Q: A phenylalanine sits amid a patch of greasy helical side chains on our target, the nucleoid-associated protein YbaB from Legionellaceae.

The target sequence is: MKPSSGVVVNEDILKALGARTAKAVRVKSAQMEAELASKIEDLEFLVKEGFSTDRLAKAKVDGNHQLLELSFDPSYADWDNQKRTCALMVEAVNDAIYKIDLAIEQEISSIKYKYFSQVIEESDKDN

The starting minibinder is: SEEEERRERVERMFPILEAAFIMLDPKLKKIWVRLREARGAKESEEDAEEKEREYEKELLRDIYKKLEEKRKLAESEKEREIIEELMKLVAQQ

Predicted complex (target, then binder):
């Protein structure tokens, strides 16, 4: 006998959920698995822009948290003020990171909601 | 409406289904762990396998905590039993 934690250990899950629901979970989890794996491969193409509070500094970050661009509005002229210039860059980078994390979380939640809804639909067919 | 009722059911069942999905599909669990890692700091340590286990433990703790909160709000004995069984399975990981 070759137990795997996903198959053999899950006998208790089958009892807790009912056979129909557990079967639906297995089918939908495999579909979700494929969709999420594709999303991971596409994270490098997810890009968000962040700005300093005054919008003079801009940063671009991708879904792998790589900083792709850091720039200032052409009107920015306070370059001799190193403390301010660096602070604006930090603000822009943190804003871009916040936006990329929010976008990733929203995509994951949307995918979870889709497949969870489908499990509920499959479960309702026998009721 | 029926669509609003379904949305409310999904939200009510969300922690239960989240736990069930990762307990029934180890590959999906690994993907969820990797997605949490992608949101973490880029300053990674030398042992990627050790880091993966740390994120896995964080995911499992988060799910266990959500199930604990849902257990307190359980509306039926059947729902409570399902939550407790899932909590036991998550804890065994």
């Amino acid at each position: 006998m070759k137990p795997s934690s996903g198959v053999v250990v899950n006998e208790d899950i089958l009892k807790a959920l009912g056979a129909r629901t557990a079967k639906a979970v297995r089918v939908k989890s495999a579909q979700m698995e494929a969709e999420l794996a594709s999303k991971i491969e596409d994270l490098e193409f997810l890009v968000k822009e962040g700005f300093s509070t005054d919008r003079l500094a801009k940063a671009k970050v991708d879904g792998n948290h790589q900083l792709l661009e850091l720039s200032f509005d052409p009107s920015y002229a306070d370059w001799d003020n190193q403390k301010r210039t660096c602070a604006l860059m930090v603000e822009a980078v943190n804003d871009a990171i916040y936006k990329i994390d929010l976008a990733i979380e929203q995509e994951i939640s949307s995918i979870k909601y889709k497949y969870f809804s489908q499990v509920i639909e499959e479960s309702d067919k026998d009721n | 409406s029926e669509e609003e009722e379904r949305r409310e059911r999904v939200e009510r069942m969300f922690p239960i289904l989240e736990a069930a999905f990762i307990m029934l599909d180890p590959k999906l669990k690994k993907i969820w762990v990797r997605l949490r890692e992608a949101r973490g700091a880029k300053e990674s340590e030398e042992d990627a396998e050790e880091k993966e286990r740390e994120y896995e433990k964080e995911l499992l703790r988060d799910i266990y905590k959500k199930l604990e909160e849902k257990r307190k709000l359980a509306e039926s004995e059947k729902e409570r039993e399902i939550i407790e069984e899932l909590m036991k399975l998550v804890a065994q990981q």

What is the evidence for how they fit together?

A: Every structure and binding outcome here is a computational prediction, with nothing measured. That phenylalanine, target F116, faces the binder's first helix.

Q: Tell me what I31H does to affinity. In the binder's second helix, I31 rests against target E33, L36 and I40.

A: It is predicted to lower it. No reliable pose emerges, but a polar ring may fit this largely greasy patch poorly.

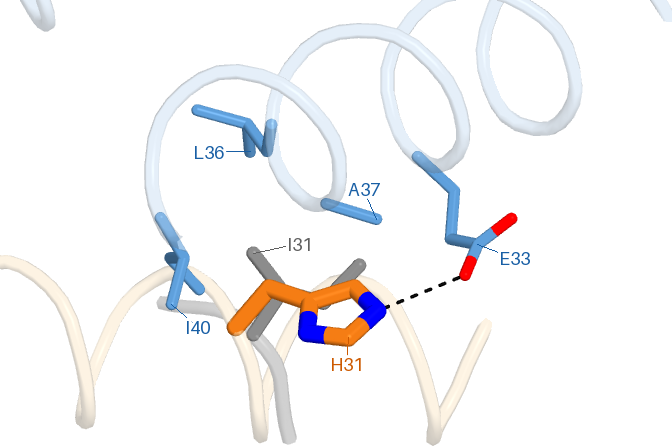
I31H near target E33, L36, A37 and I40, with the old side chain gray, the new one orange and target residues blue. Only one of the repeated predictions is pictured each time, with dashes for its possible hydrogen bonds; the discussion ignores those that don't recur across predictions.

Q: Should I31V+L89Q bind worse than the start? L89, in the binder's fourth helix, touches target D12 and I13.

A: Yes, it should. The pose is uncertain; both edits remove hydrophobic surface, and either could be responsible.

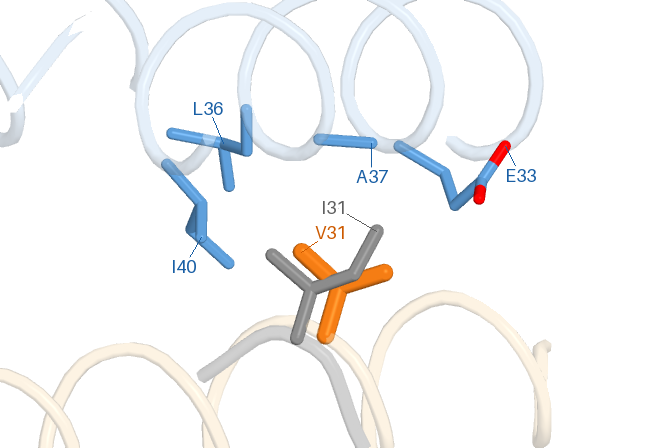
I31V beside target E33, L36, A37 and I40.

Q: Would A20N+F21E hurt? In the binder's first helix, A20 touches target L17, while F21 nestles among target V25, K28, S29, M32, Y115, F116 and V119.

A: Yes, it's predicted to hurt badly. There is no dependable pose. Burying a charge in that pocket is probably costly, though A20N may contribute.

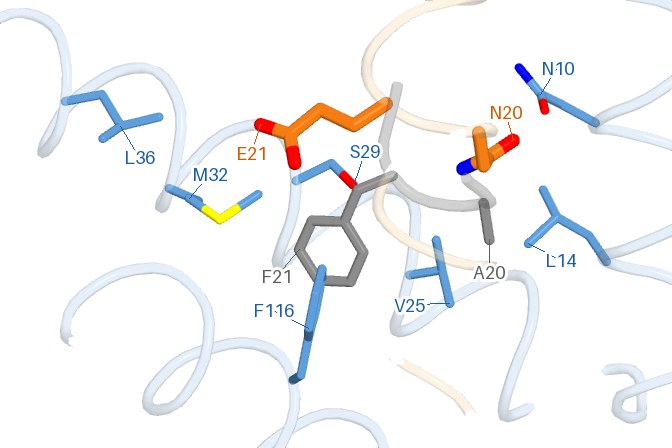
A20N+F21E with target V25, S29, M32 and F116.

Q: What does A38P do to affinity? A38, in a binder loop, only grazes target H65.

A: It raises predicted affinity greatly, making this the best design so far. The proline has no steady target contact, and binder A20 gains target V25. Contacts hardly explain such a gain; proline may stiffen the loop in a useful shape.

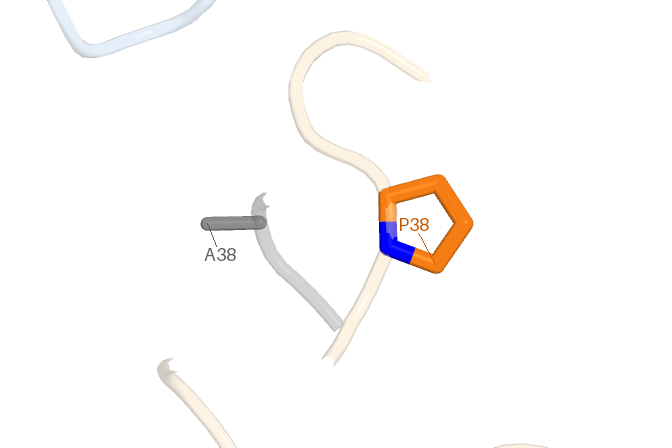
A38P, with the old binder laid onto the new pose and no target residue close enough to draw.

Q: With A38P kept, should adding R9H+L86I weaken binding? First-helix R9 touches target I120 and forms a salt bridge with D124; fourth-helix L86 brushes target I13.

A: No, it should bind about the same. H9 keeps target I120 but loses the bridge, and I86 brushes target A16 and L17. The bridge seems dispensable, but ties are not carried forward.

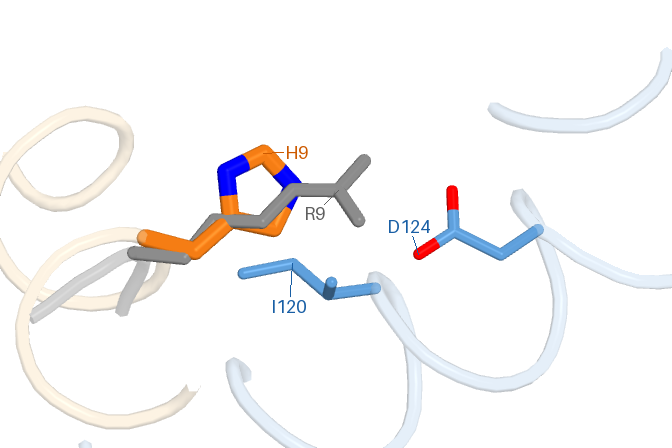
R9H beside target I120 and D124.

Q: Would R6L hurt? R6, early in the binder's first helix, lies against target E121.

A: No real effect is predicted. Leucine meets target S117 instead, perhaps trading one peripheral contact for another.

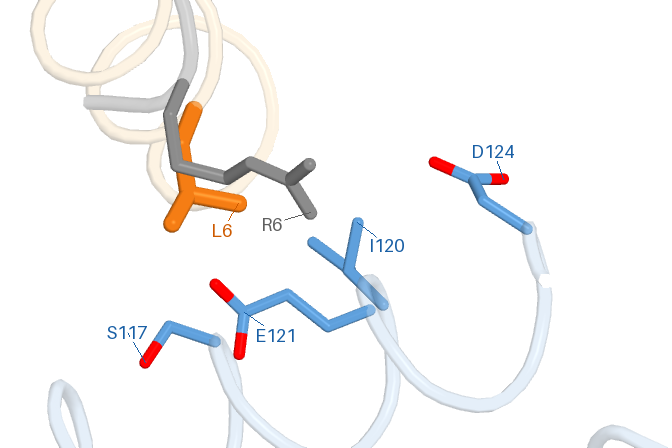
R6L with target S117, I120, E121 and D124.

Q: Tell me what R9H+M23Y does. Binder R9 pairs with target D124, and first-helix M23 touches target I13.

A: It lowers predicted affinity. H9 again loses the bridge, and Y23 reaches target V9, N10 and I13, while binder A20 loses target V25. Since R9H was tolerated in another pairing, the bulky tyrosine is the likelier cause, though it is not isolated.

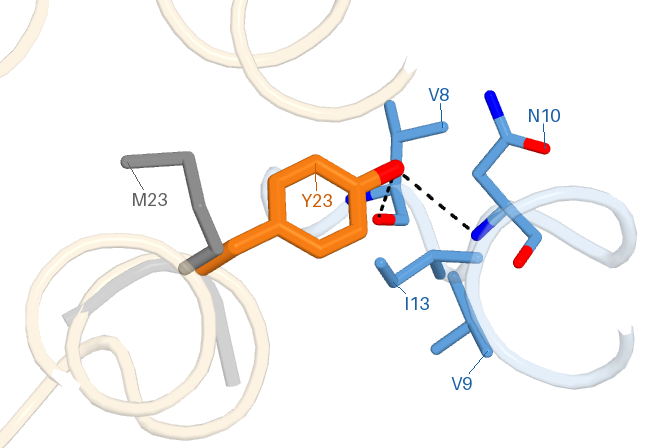
M23Y near target V8, V9, N10 and I13.

Q: Should R9Y+R39L bind worse than the best design so far? Besides R9, it replaces binder loop residue R39, which touches target N64 and H65.

A: Yes, far worse by prediction. Y9 keeps only target I120; L39 meets target L43 and I104 and makes a backbone hydrogen bond to H65. These contacts don't explain the drop, and neither edit can be blamed alone.

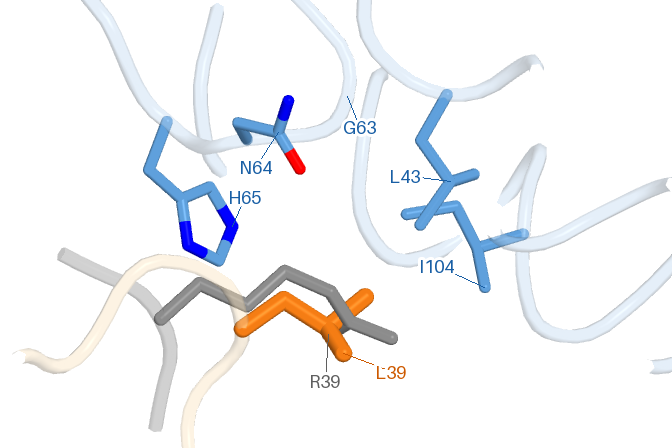
R39L among target L43, G63, N64, H65 and I104.

Q: Would M23L+D25N hurt? Binder M23 touches target I13, and D25, in the following loop, hydrogen-bonds to target S29 near the like-charged E33.

A: No, it should help, and both edits join A38P in the best design so far. L23 only skims target I13, while N25 hydrogen-bonds to target S29, its backbone and E33. Turning repulsion into a hydrogen bond plausibly helps, though M23L may share the credit.

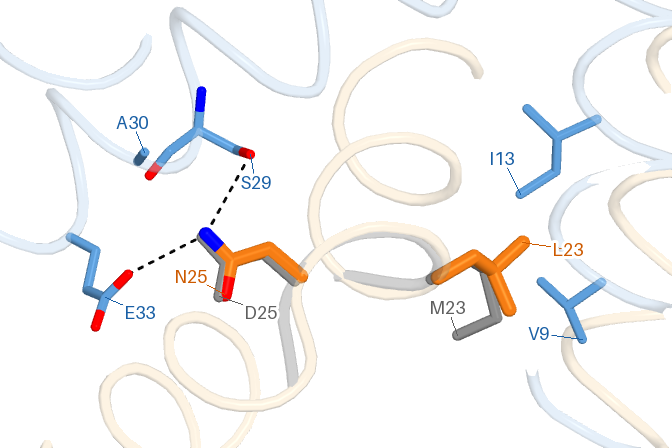
M23L+D25N with target V9, I13, S29, A30 and E33.

Q: What does A20L+F21H do to affinity? Binder A20 now touches target V25, and F21 fills the pocket beside target F116.

A: It is expected to lower it. L20 reaches target L17 and V25, but H21 keeps only target V25, S29 and F116. The smaller, more polar ring may lose more than leucine adds.

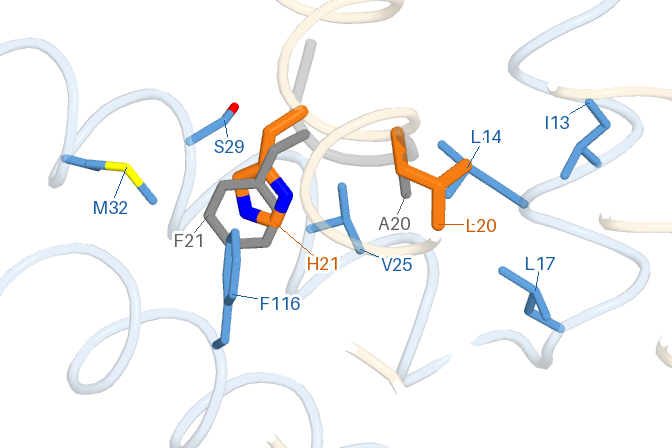
A20L+F21H near target L17, V25, S29, M32 and F116.

Q: Should the A20R+W32M candidate bind worse? Binder A20 meets target V25, and second-helix W32 lies against target M32 and K112.

A: No, about the same is predicted. R20 lies along target I13 and L17, while the new methionine makes only glancing contact. The tryptophan may be dispensable, or arginine may compensate.

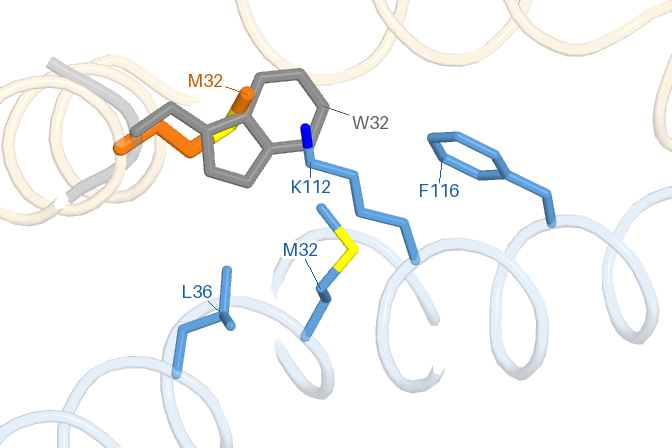
W32M beside target M32, L36, K112 and F116.

Q: Would F14M+R34K hurt? First-helix F14 touches target K112 and F116; second-helix R34 grazes target I40.

A: Likely no real effect, by prediction. M14 retains target F116, and K34 has no lasting contact. Methionine may be greasy enough to stand in for this ring.

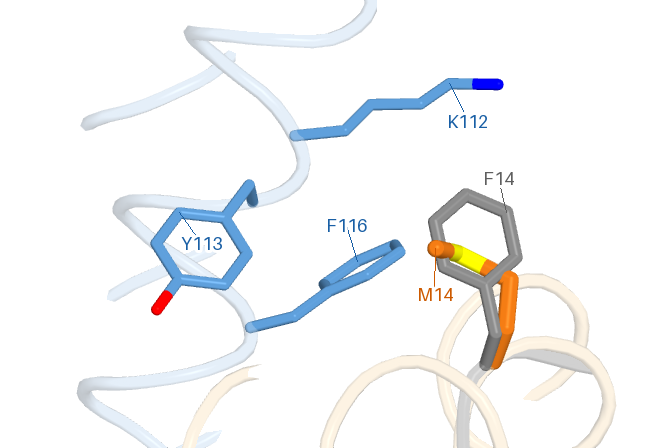
F14M with target K112, Y113 and F116.

Q: Tell me what F21L does alone, in the pocket lined by target V25, M32 and F116.

A: It lowers predicted affinity sharply. Leucine keeps target V25, S29 and F116 but loses K28, M32, Y115 and V119. Being hydrophobic is apparently not enough; the pocket seems to need phenylalanine's reach and flat face.

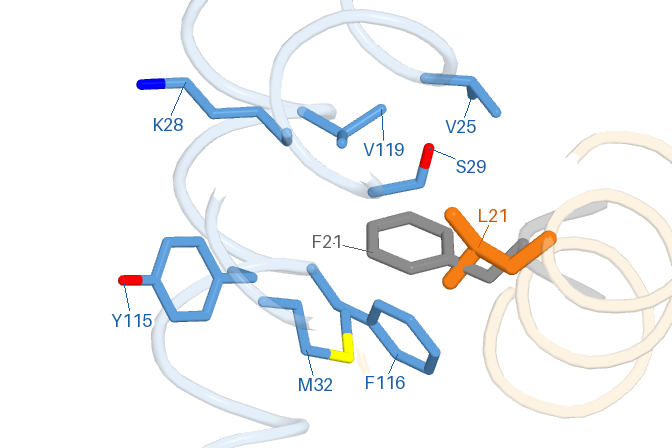
F21L among target V25, K28, S29, M32, Y115, F116 and V119.

Q: Should R6L weaken the best design so far, where binder R6 now forms a salt bridge with target E121?

A: No, it should bind about the same. Leucine rests on target S117, I120 and E121, which may offset the lost bridge.

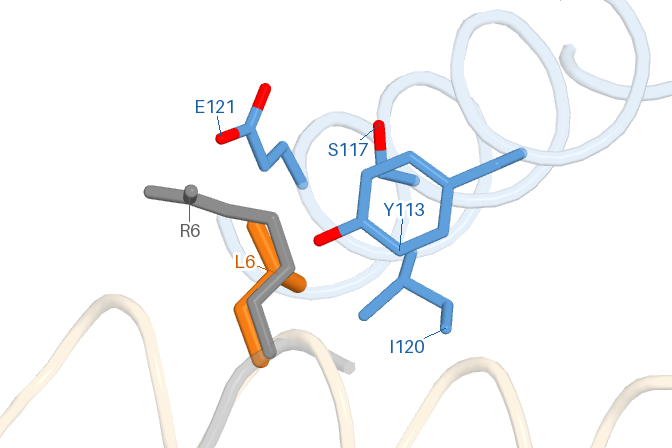
R6L near target Y113, S117, I120 and E121.

Q: Would I31N hurt? Binder I31 currently touches target E33 and L36.

A: No real change is expected. Asparagine hydrogen-bonds to the backbone of target E33 and touches L36, A37 and I40. That bond may repay the lost hydrophobic surface, though the earlier histidine and valine sat in a different background.

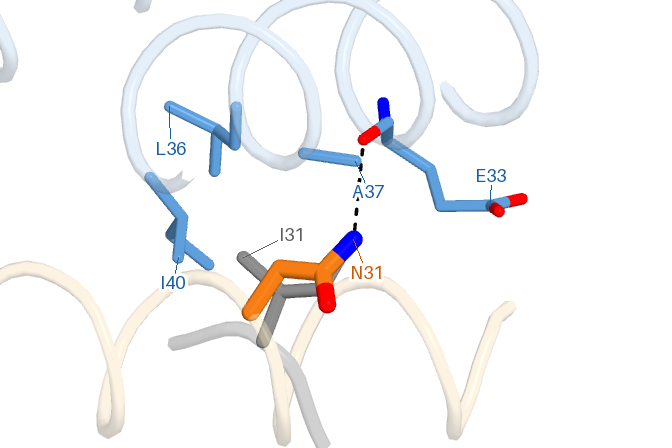
I31N beside target E33, L36, A37 and I40.

Q: What does E18Y+N25K do? First-helix E18 forms a salt bridge with target K112 and touches F116; binder N25 hydrogen-bonds to target S29 and E33.

A: It lowers predicted affinity. Y18 keeps only target F116, and K25 touches target S29, A30 and E33 without hydrogen bonds. Losing either set of polar interactions could account for it.

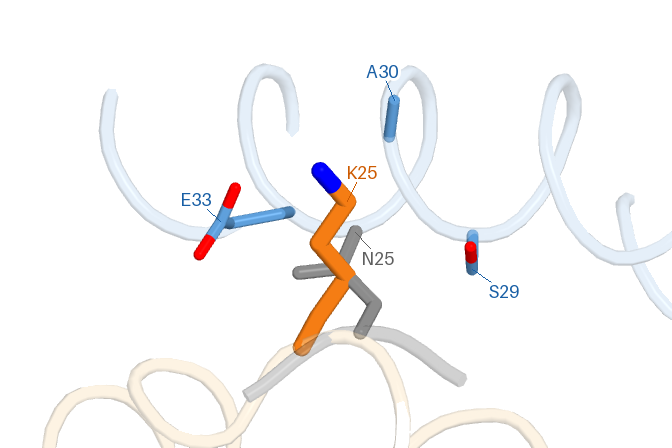
N25K with target S29, A30 and E33.

Q: Should I82L bind worse? I82, in the binder's fourth helix, sits against target A16.

A: No, it should be about the same. Leucine keeps that contact, so the side chain's branching seems unimportant here.

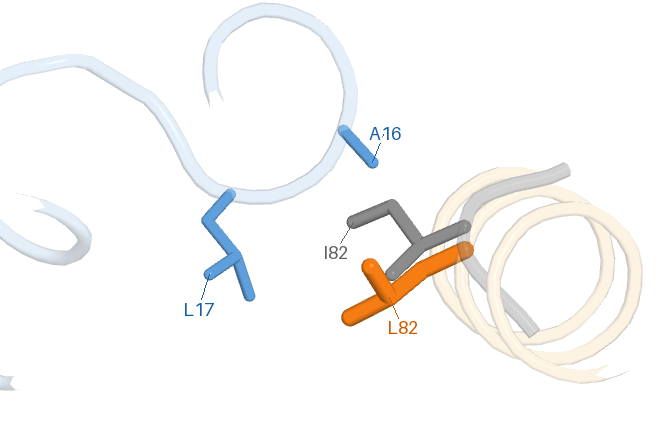
I82L near target A16 and L17.

Q: Would F21Q+R39N hurt? Binder F21 occupies its pocket beside target F116, and R39 touches target N64.

A: Yes, it's predicted to hurt greatly. Q21 retains only target M32 and F116, and N39 makes no steady contact. An underfilled pocket would fit the other F21 candidates, though R39N may add to the loss.

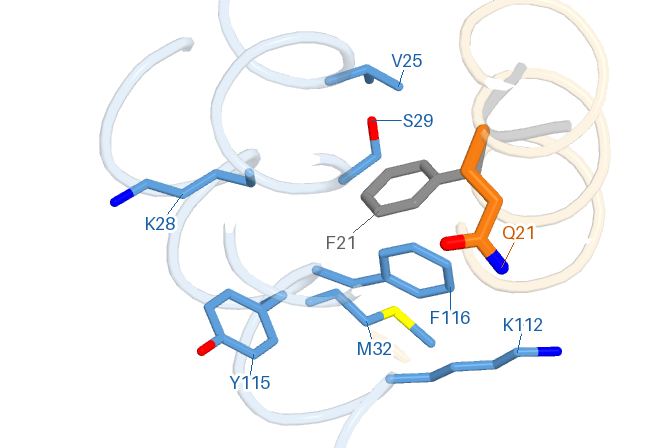
F21Q among target V25, S29, M32, Y115 and F116.

Q: Tell me what R6L+M13W does. Binder R6 pairs with target E121, and first-helix M13 touches target I120.

A: It leaves predicted affinity about unchanged. L6 meets target S117 and E121, while W13 scarcely reaches target I120, so its extra bulk seems to go unused.

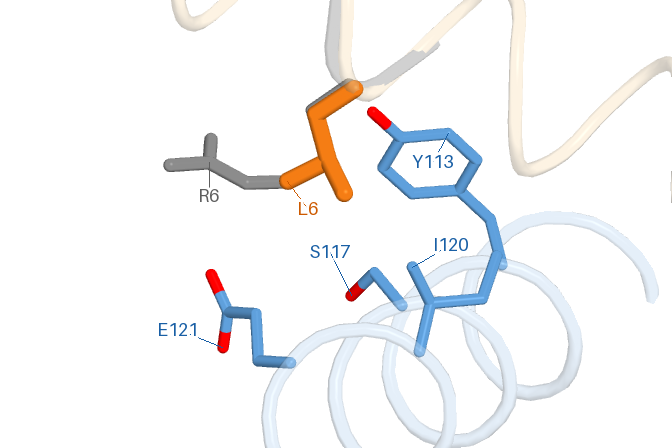
R6L beside target Y113, S117, I120 and E121.

Q: Which candidate is best overall?

A: The one carrying M23L+D25N+A38P, which is predicted to bind far better than the start, with a confidently modelled interface.

Its sequence is: SEEEERRERVERMFPILEAAFILLNPKLKKIWVRLREPRGAKESEEDAEEKEREYEKELLRDIYKKLEEKRKLAESEKEREIIEELMKLVAQQ

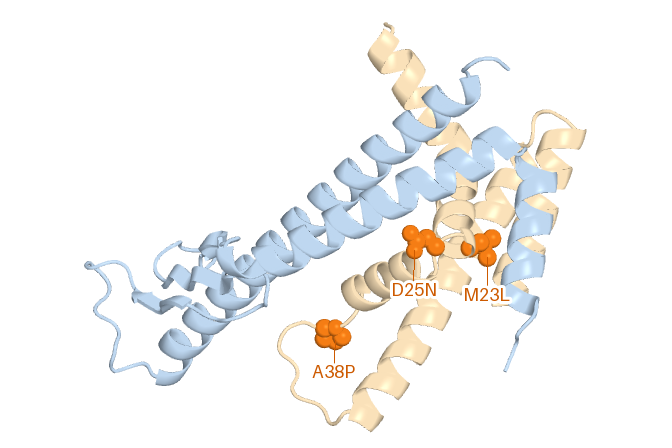
The final complex, with the target pale blue, the binder pale orange and the M23L+D25N+A38P side chains as orange spheres.

Q: What does this target want from a binder?

A: The predictions favor phenylalanine at binder position 21, spanning the pocket between target V25, M32, Y115 and F116. Around it, binder V10, L17, L24, L28 and L35 supply hydrophobic contacts, though no candidate varies them. The predictions also favor proline at loop position 38, and neutral, hydrogen-bonding N25 facing target S29 and E33, together with binder L23. Binder positions 6 and 82 tolerate leucine, and 31 accepts isoleucine or asparagine.

They disfavor smaller or polar replacements for F21, and histidine at 31. On the weaker evidence of paired edits, they also favor keeping binder E18, R39 and L89, and avoiding tyrosine at 23 or lysine at 25.